The target is coenzyme PQQ synthesis protein D (PqqD) from Streptococcaceae.

Target sequence: MKNHFTIKGKRDFVVDKIDDEFIGYDRLDLEYYSFDDIGAEILYCISKNFSLDKIIEVIQEEYDVTYDDCKKAIVHFLEETPILHIIYANLIKSDIYLYLKPFREAL

Starting nanobody, numbered sequentially: QLQLVESGGGLVQAGGSMRLSCAASGFTGPYSMGWHRQAPGKQRELVAKIFYGIIKYDDSVKGRFTISRDNTKNTVYLQMNSLKVEDTAVYYCAAWAFGGIIVSLYWGQGTQVTVSS

Here is the predicted structure of the unmutated complex.
Amino acid sequence: MKNHFTIKGKRDFVVDKIDDEFIGYDRLDLEYYSFDDIGAEILYCISKNFSLDKIIEVIQEEYDVTYDDCKKAIVHFLEETPILHIIYANLIKSDIYLYLKPFREAL
Amino acid sequence: QLQLVESGGGLVQAGGSMRLSCAASGFTGPYSMGWHRQAPGKQRELVAKIFYGIIKYDDSVKGRFTISRDNTKNTVYLQMNSLKVEDTAVYYCAAWAFGGIIVSLYWGQGTQVTVSS
Repeated sequence: MKNHFTIKGKRDFVVDKIDDEFIGYDRLDLEYYSFDDIGAEILYCISKNFSLDKIIEVIQEEYDVTYDDCKKAIVHFLEETPILHIIYANLIKSDIYLYLKPFREAL
Repeated sequence: QLQLVESGGGLVQAGGSMRLSCAASGFTGPYSMGWHRQAPGKQRELVAKIFYGIIKYDDSVKGRFTISRDNTKNTVYLQMNSLKVEDTAVYYCAAWAFGGIIVSLYWGQGTQVTVSS
């Protein structure tokens, strides 16, 4: 995972590693968001427009987790993150949005 | 008010076991929990962290320590088995809140774990 990356969209979201924290920001919002290494890895994968399966593969290489638990963790992170509205277009491109409310409940 | 309350710790013989607990309160949104330790004369270092089912261990404790989390109680546990004198340290519960806040990393007060030979 890089120490600097950008989630491209209508509003670019920049993530920089500062000390042992990842700080994300959108210049239009003038707000700063903090993530640990787990959250930052998920965001890095989203910046690459990886599918959910690919993100799970990436996380399983560094962390101890089952496929199902990793899927649940990623979905929870995305549903609860304050930046969901900023990255939603990327989740549409990767089809990850189908696993989030309300769409996951339509299955 | 954001708070981490640790319990457990104390003196144990080498080869023994001990369980640490840490209850979180006041946190909203996604957050990771975990444990760090600081031995005398050393820097504080990660022992284990957990976000839902995603777990990371320091190599020195892998296979001997197990981290788990009860999300219904917002409590993390560290089961420490096959303890070595080198595990002697102050153990700190930690939580990383994800989101737009000034402070993202919170610490407990620490609990001493002493492993005697």

All structures and binding effects here are computed predictions rather than laboratory measurements.

## Variant 1

Binder S32 hydrogen-bonds to target D36, which binder W96 also touches; binder G29 and V103 lack steady contacts. Would you expect G29S+S32T+W96H+V103I to loosen the binder's hold?

No, the predicted hold is much tighter, and this becomes the working design. The pose shifts: H96 hydrogen-bonds to target E21 and lies along S34, F35 and D36. Binder T32 keeps the hydrogen bond and adds packing, while I103 meets target S34. A smaller, polar ring may suit this acidic patch, though no replacement is tested alone.

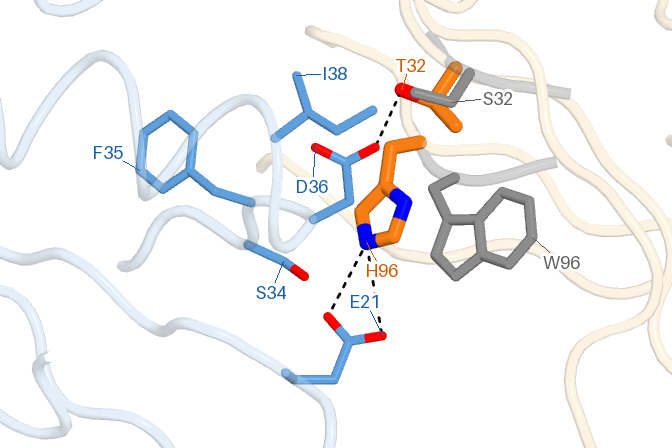
W96H and S32T near target E21, S34 and D36, with old side chains gray, new ones orange and target residues blue. Throughout, dashed lines are the polar contacts of just the one model drawn; only those that persist from model to model count as bonds in the text.

## Variant 2

Binder I54 rests against target I38, Y63 and A73, and binder I101 against target E31. How does I54F+I101P affect affinity?

Predicted affinity decreases. F54 reaches further, to target I59, V65 and C70, but P101 only grazes target E31, and binder H96 loses its hydrogen bond. Those losses may outweigh the extra hydrophobic contact.

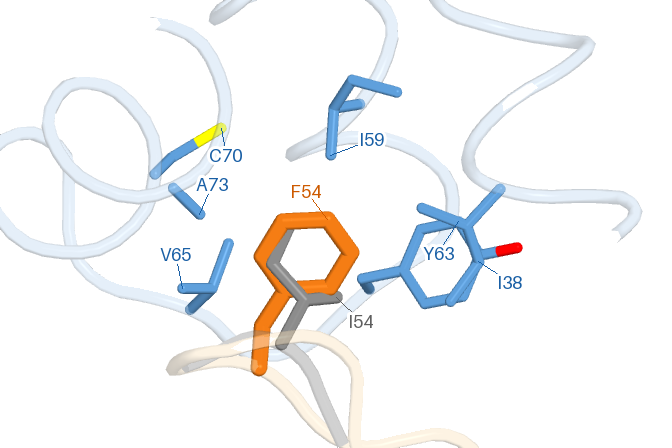
I54F among target I38, I59, Y63, V65, C70 and A73.

## Variant 3

Binder Y31 hydrogen-bonds to the target backbone at S34 and D36 and touches F77; binder F98 covers target F77, E80, T81 and P82. Does Y31L+F98L favour or disfavour binding?

It disfavours binding in the model. L31 retains only target F77, and L98 only target P82. Leucine lacks tyrosine's hydroxyl and either ring's breadth, which probably contributes.

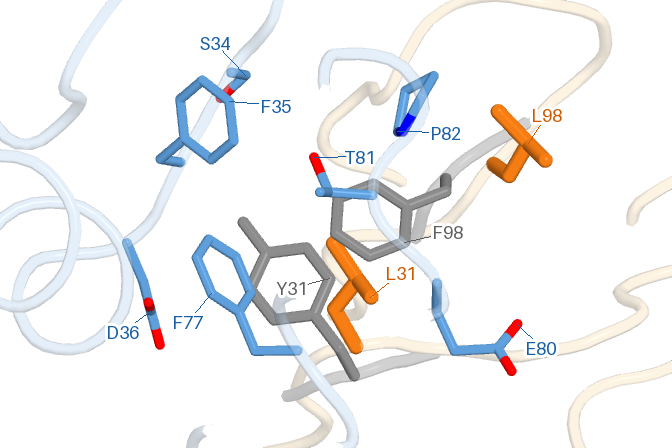
F98L and Y31L near target S34, D36, F77 and P82.

## Variant 4

Binder F51 nestles among target I38, G39, I42, A73 and F77. Binder T32 bonds to target D36, G53 brushes target V65 and A73, and I103 meets target S34. Would T32K+F51W+G53H+I103W lose grip?

Yes, its predicted grip loosens greatly. No reliable pose emerges, so crowding by the larger side chains is only a plausible explanation.

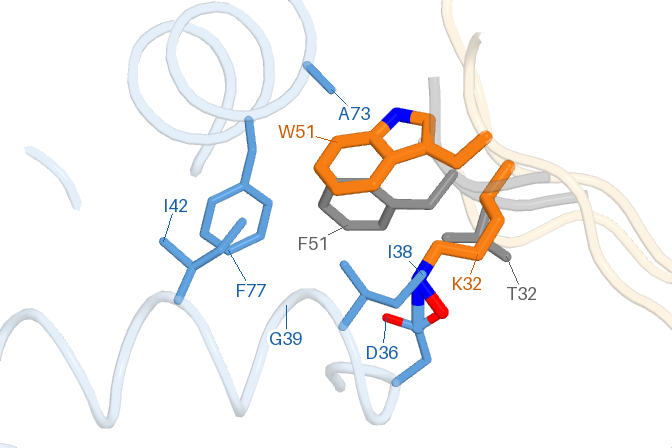
F51W and T32K with target D36, I38, I42 and F77.

## Variant 5

Binder K49 forms salt bridges with target D36 and D37. Binder Y52 lies along target A73, H76 and F77 and hydrogen-bonds to E80. Would you expect K49V+Y52T to loosen the hold?

Yes, the computed hold is far looser, with no dependable pose. Losing both charge pairing and aromatic packing probably matters, but their shares cannot be separated.

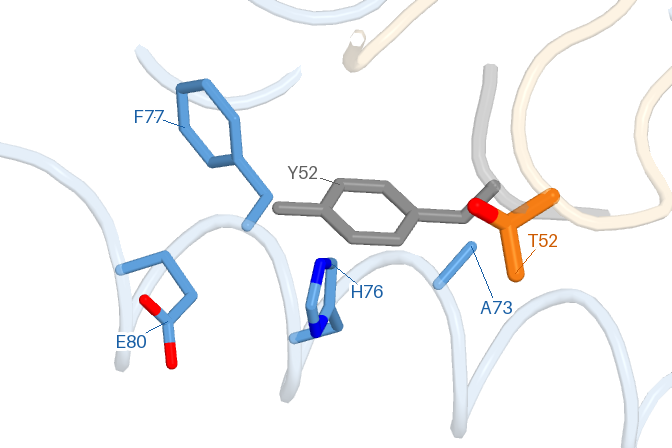
Y52T with target A73, H76, F77 and E80.

## Variant 6

Binder T32 and H96 hydrogen-bond to target D36 and E21 respectively; binder I101 touches target E31, and L105 target E21. What does T32S+H96Y+I101G+L105K do to affinity?

There is no discernible predicted effect, so the working design stays. S32 keeps its hydrogen bond, Y96 keeps only packing, and G101 skims target Y32. A new salt bridge from K105 to target E21 may offset the losses.

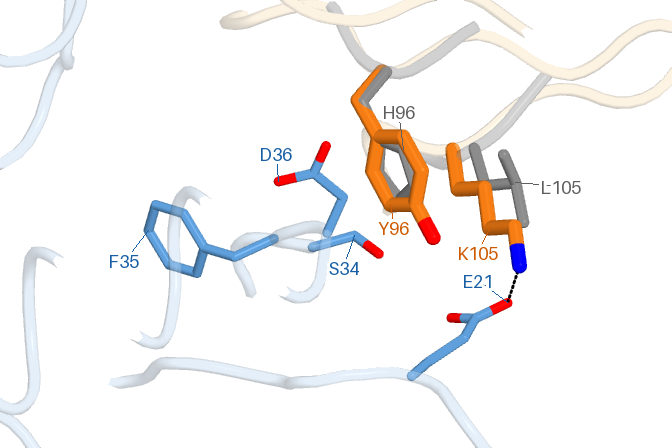
H96Y and L105K near target E21, S34, F35 and D36.

## Variant 7

Binder T32, K49 and H96 engage the target's acidic patch of D36, D37 and E21, while binder G53 brushes target V65 and A73. Is T32K+K49L+G53Y+H96Y favourable for binding?

It is predicted to disfavour binding strongly, and no trustworthy pose is found. Leucine cannot form salt bridges, and a lysine at binder position 32 apparently does not compensate; added bulk may also interfere.

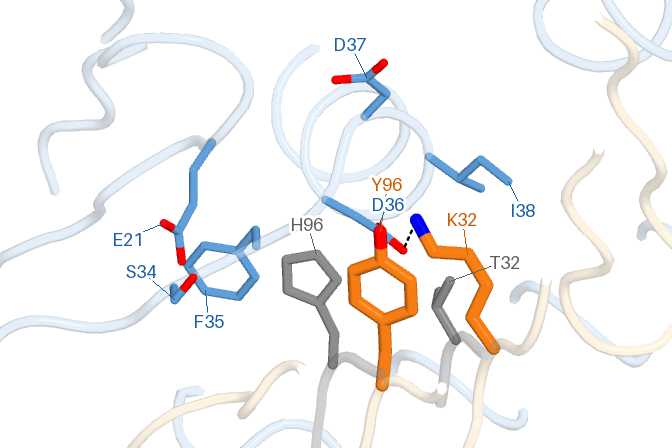
H96Y and T32K with target E21, S34, D36 and D37.

## Variant 8

Binder Y52 bonds to target E80, I54 touches target I38, Y63 and A73, K56 pairs with target D37, and I101 meets target E31. If Y52S+I54V+K56R+I101A were made, would it lose grip?

Yes, its modelled grip weakens sharply, leaving its placement uncertain. Arginine preserves the charge, so lost packing from the other, smaller replacements seems the likelier cause.

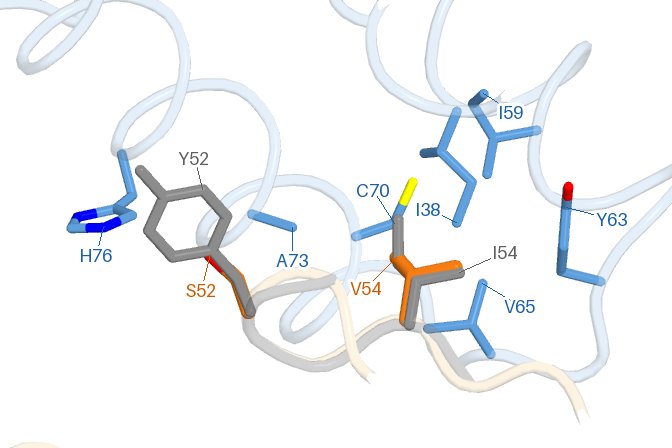
I54V and Y52S with target I38, Y63, A73 and H76.

## Variant 9

Binder Y31 and Y52 both touch target F77 and supply hydrogen bonds; binder I54 leans on target I38, and I101 on target E31. Should Y31T+Y52Q+I54P+I101E loosen the hold?

Yes, the predicted hold is much looser, without a credible pose. Removing both rings may strip away packing, and proline could distort the binder's CDR2 loop.

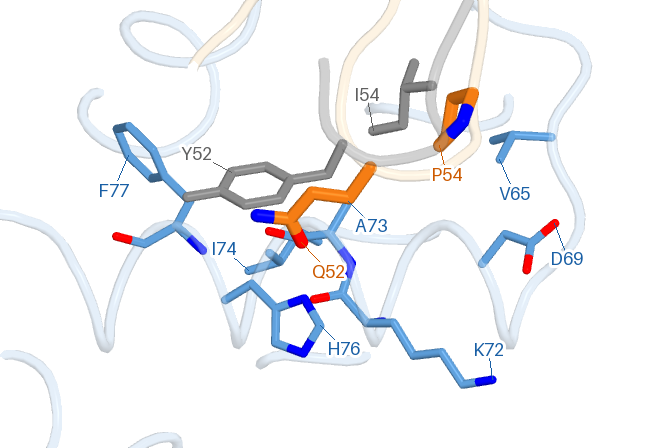
Y52Q and I54P laid onto the working design's pose, near target V65, A73, H76 and F77.

## Variant 10

Binder G53 only brushes target V65 and A73, while binder I101 rests on target E31. What is the effect of G53E+I101G on affinity?

Predicted affinity increases, and this becomes the working design. E53 lies against target D69, K72 and A73, hydrogen-bonding to H76 and the A73 backbone. G101 merely grazes target Y33. Glutamate's reach onto the helix is the likelier benefit, although the replacements come together.

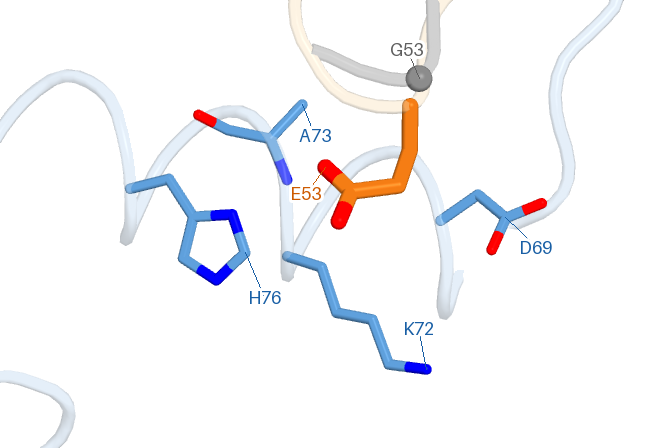
G53E beside target D69, K72, A73 and H76.

## Variant 11

Binder Y31 bonds to the target's D36 backbone, K49 pairs with target D36 and D37, S104 skims target S34, and L105 touches target E21. Does Y31I+K49L+S104T+L105N help or hinder binding?

It greatly hinders predicted binding. The pose shifts, I31 has no stable contact, and L49, T104 and N105 touch the target only lightly. Losing the polar links to target D36 and D37 is a likely cause.

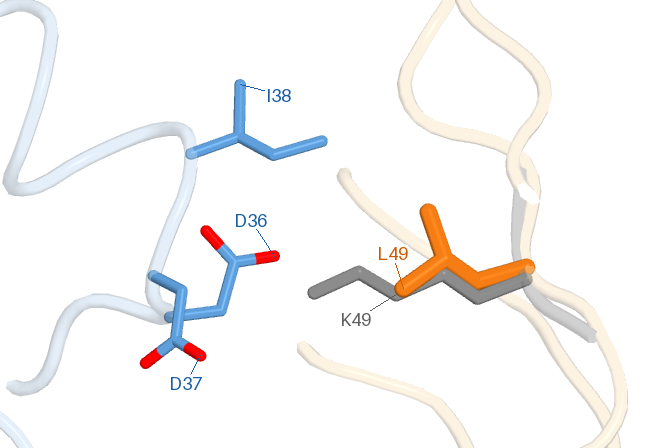
K49L beside target D36, D37 and I38.

## Variant 12

Binder F51 sits between target I38, I42, A73 and F77. Binder Y52 and F98 both touch target F77 and E80, and S104 skims target S34. Would F51Y+Y52R+F98M+S104D lose grip?

Yes, its computed grip is far weaker. Y51 gains backbone hydrogen bonds but loses target D36, G39 and I42, while R52 loses target F77 and E80. M98 and D104 keep their predecessors' contacts. Poorer packing may be responsible, along with repulsion as binder E53 approaches target D69.

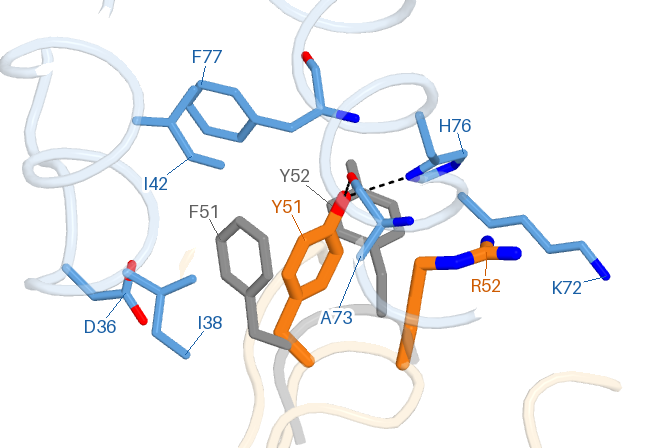
F51Y and Y52R near target I38, I42, A73, H76 and F77.

## Variant 13

Binder F98 covers target F77, E80, T81 and P82, while binder G101 grazes target Y33. Would you expect F98K+G101E to loosen the hold?

No, the predicted hold is about the same, and the working design stays. K98 keeps only target P82, and E101 sits near the like charge of target E31. The contacts do not explain this tolerance.

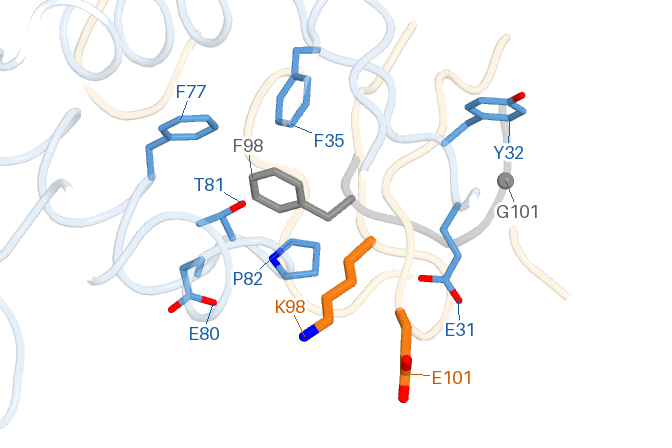
F98K and G101E near target E31, F77, E80 and P82.

## Variant 14

Binder T32 hydrogen-bonds to target D36, E53 to target A73 and H76, and H96 to target S34; binder K56 touches target Y63. How does T32H+E53Y+K56M+H96R change affinity?

Predicted affinity falls steeply. R96 gains a salt bridge to target E21 and M56 retains target Y63, but H32 and Y53 lose their predecessors' hydrogen bonds, which may matter more.

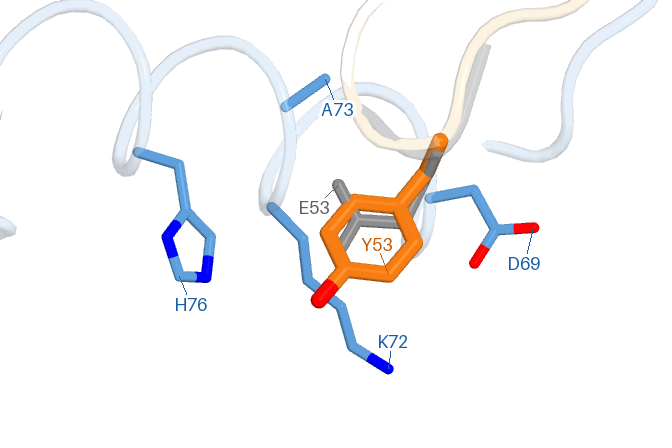
E53Y beside target D69, K72, A73 and H76.

## Variant 15

Binder E53 engages target D69, K72, A73 and H76; binder G100 has no lasting contact. Does E53H+G100D favour or disfavour binding?

It is predicted to disfavour binding. H53 touches only target D69, and D100 finds no partner. Lost hydrogen bonds probably contribute, though replacing a flexible glycine could too.

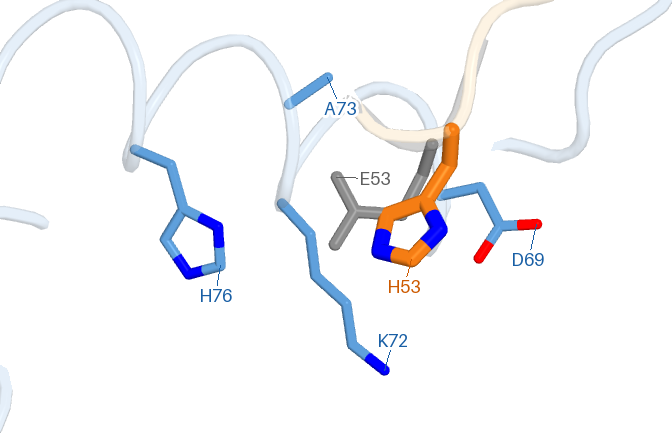
E53H with target D69, K72, A73 and H76.

## Variant 16

Binder F51 contacts target D36, I38, G39, I42, A73 and F77, and L105 touches target E21; binder T28 and P30 lack steady contacts. Would T28A+P30I+F51M+L105Y lose grip?

Yes, its expected grip loosens greatly. M51 retains only target I38 and F77, Y105 adds target D36, and A28 and I30 remain unengaged. Flexible methionine probably fills the hydrophobic site less well than phenylalanine.

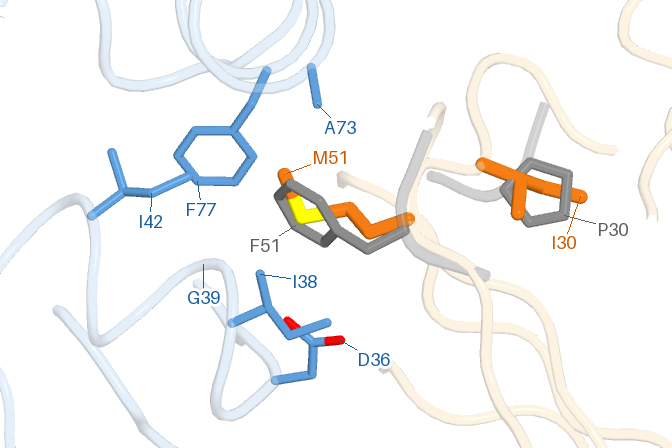
F51M and P30I, with target I38, I42, A73 and F77.

## What the target wants

The best design overall is variant 10, carrying G29S+S32T+G53E+W96H+I101G+V103I, and it is predicted to bind far better than the start.

Final sequence: QLQLVESGGGLVQAGGSMRLSCAASGFTSPYTMGWHRQAPGKQRELVAKIFYEIIKYDDSVKGRFTISRDNTKNTVYLQMNSLKVEDTAVYYCAAHAFGGGIISLYWGQGTQVTVSS

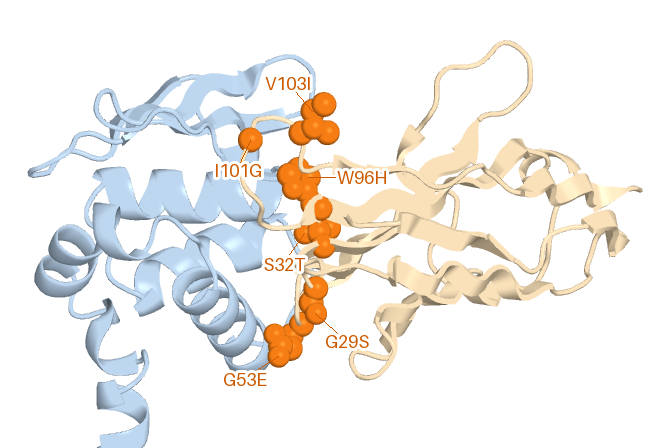
The final complex, with the target pale blue, the binder pale orange and side chains that differ from the start as orange spheres.

The predictions favour a binder anchored by CDR2: positive K49 against target D36 and D37, nonpolar aromatic F51 between the target helices bearing I38 and F77, and Y52 reaching target E80. Every variant replacing one of these fares far worse, though always alongside other replacements. Nearby, they favour hydrogen-bonding E53 at target A73 and H76, and aliphatic I54 against target I38 and Y63.

Around target S34 and D36, they favour binder Y31, T32 and H96, which combine packing with hydrogen bonds. Binder positions 98 and 101 appear more tolerant. The models argue against bulky residues at binder position 32, rings at 53, removing the charge at 49 or the rings at 51 and 52, and assuming that extra contacts alone mean tighter binding.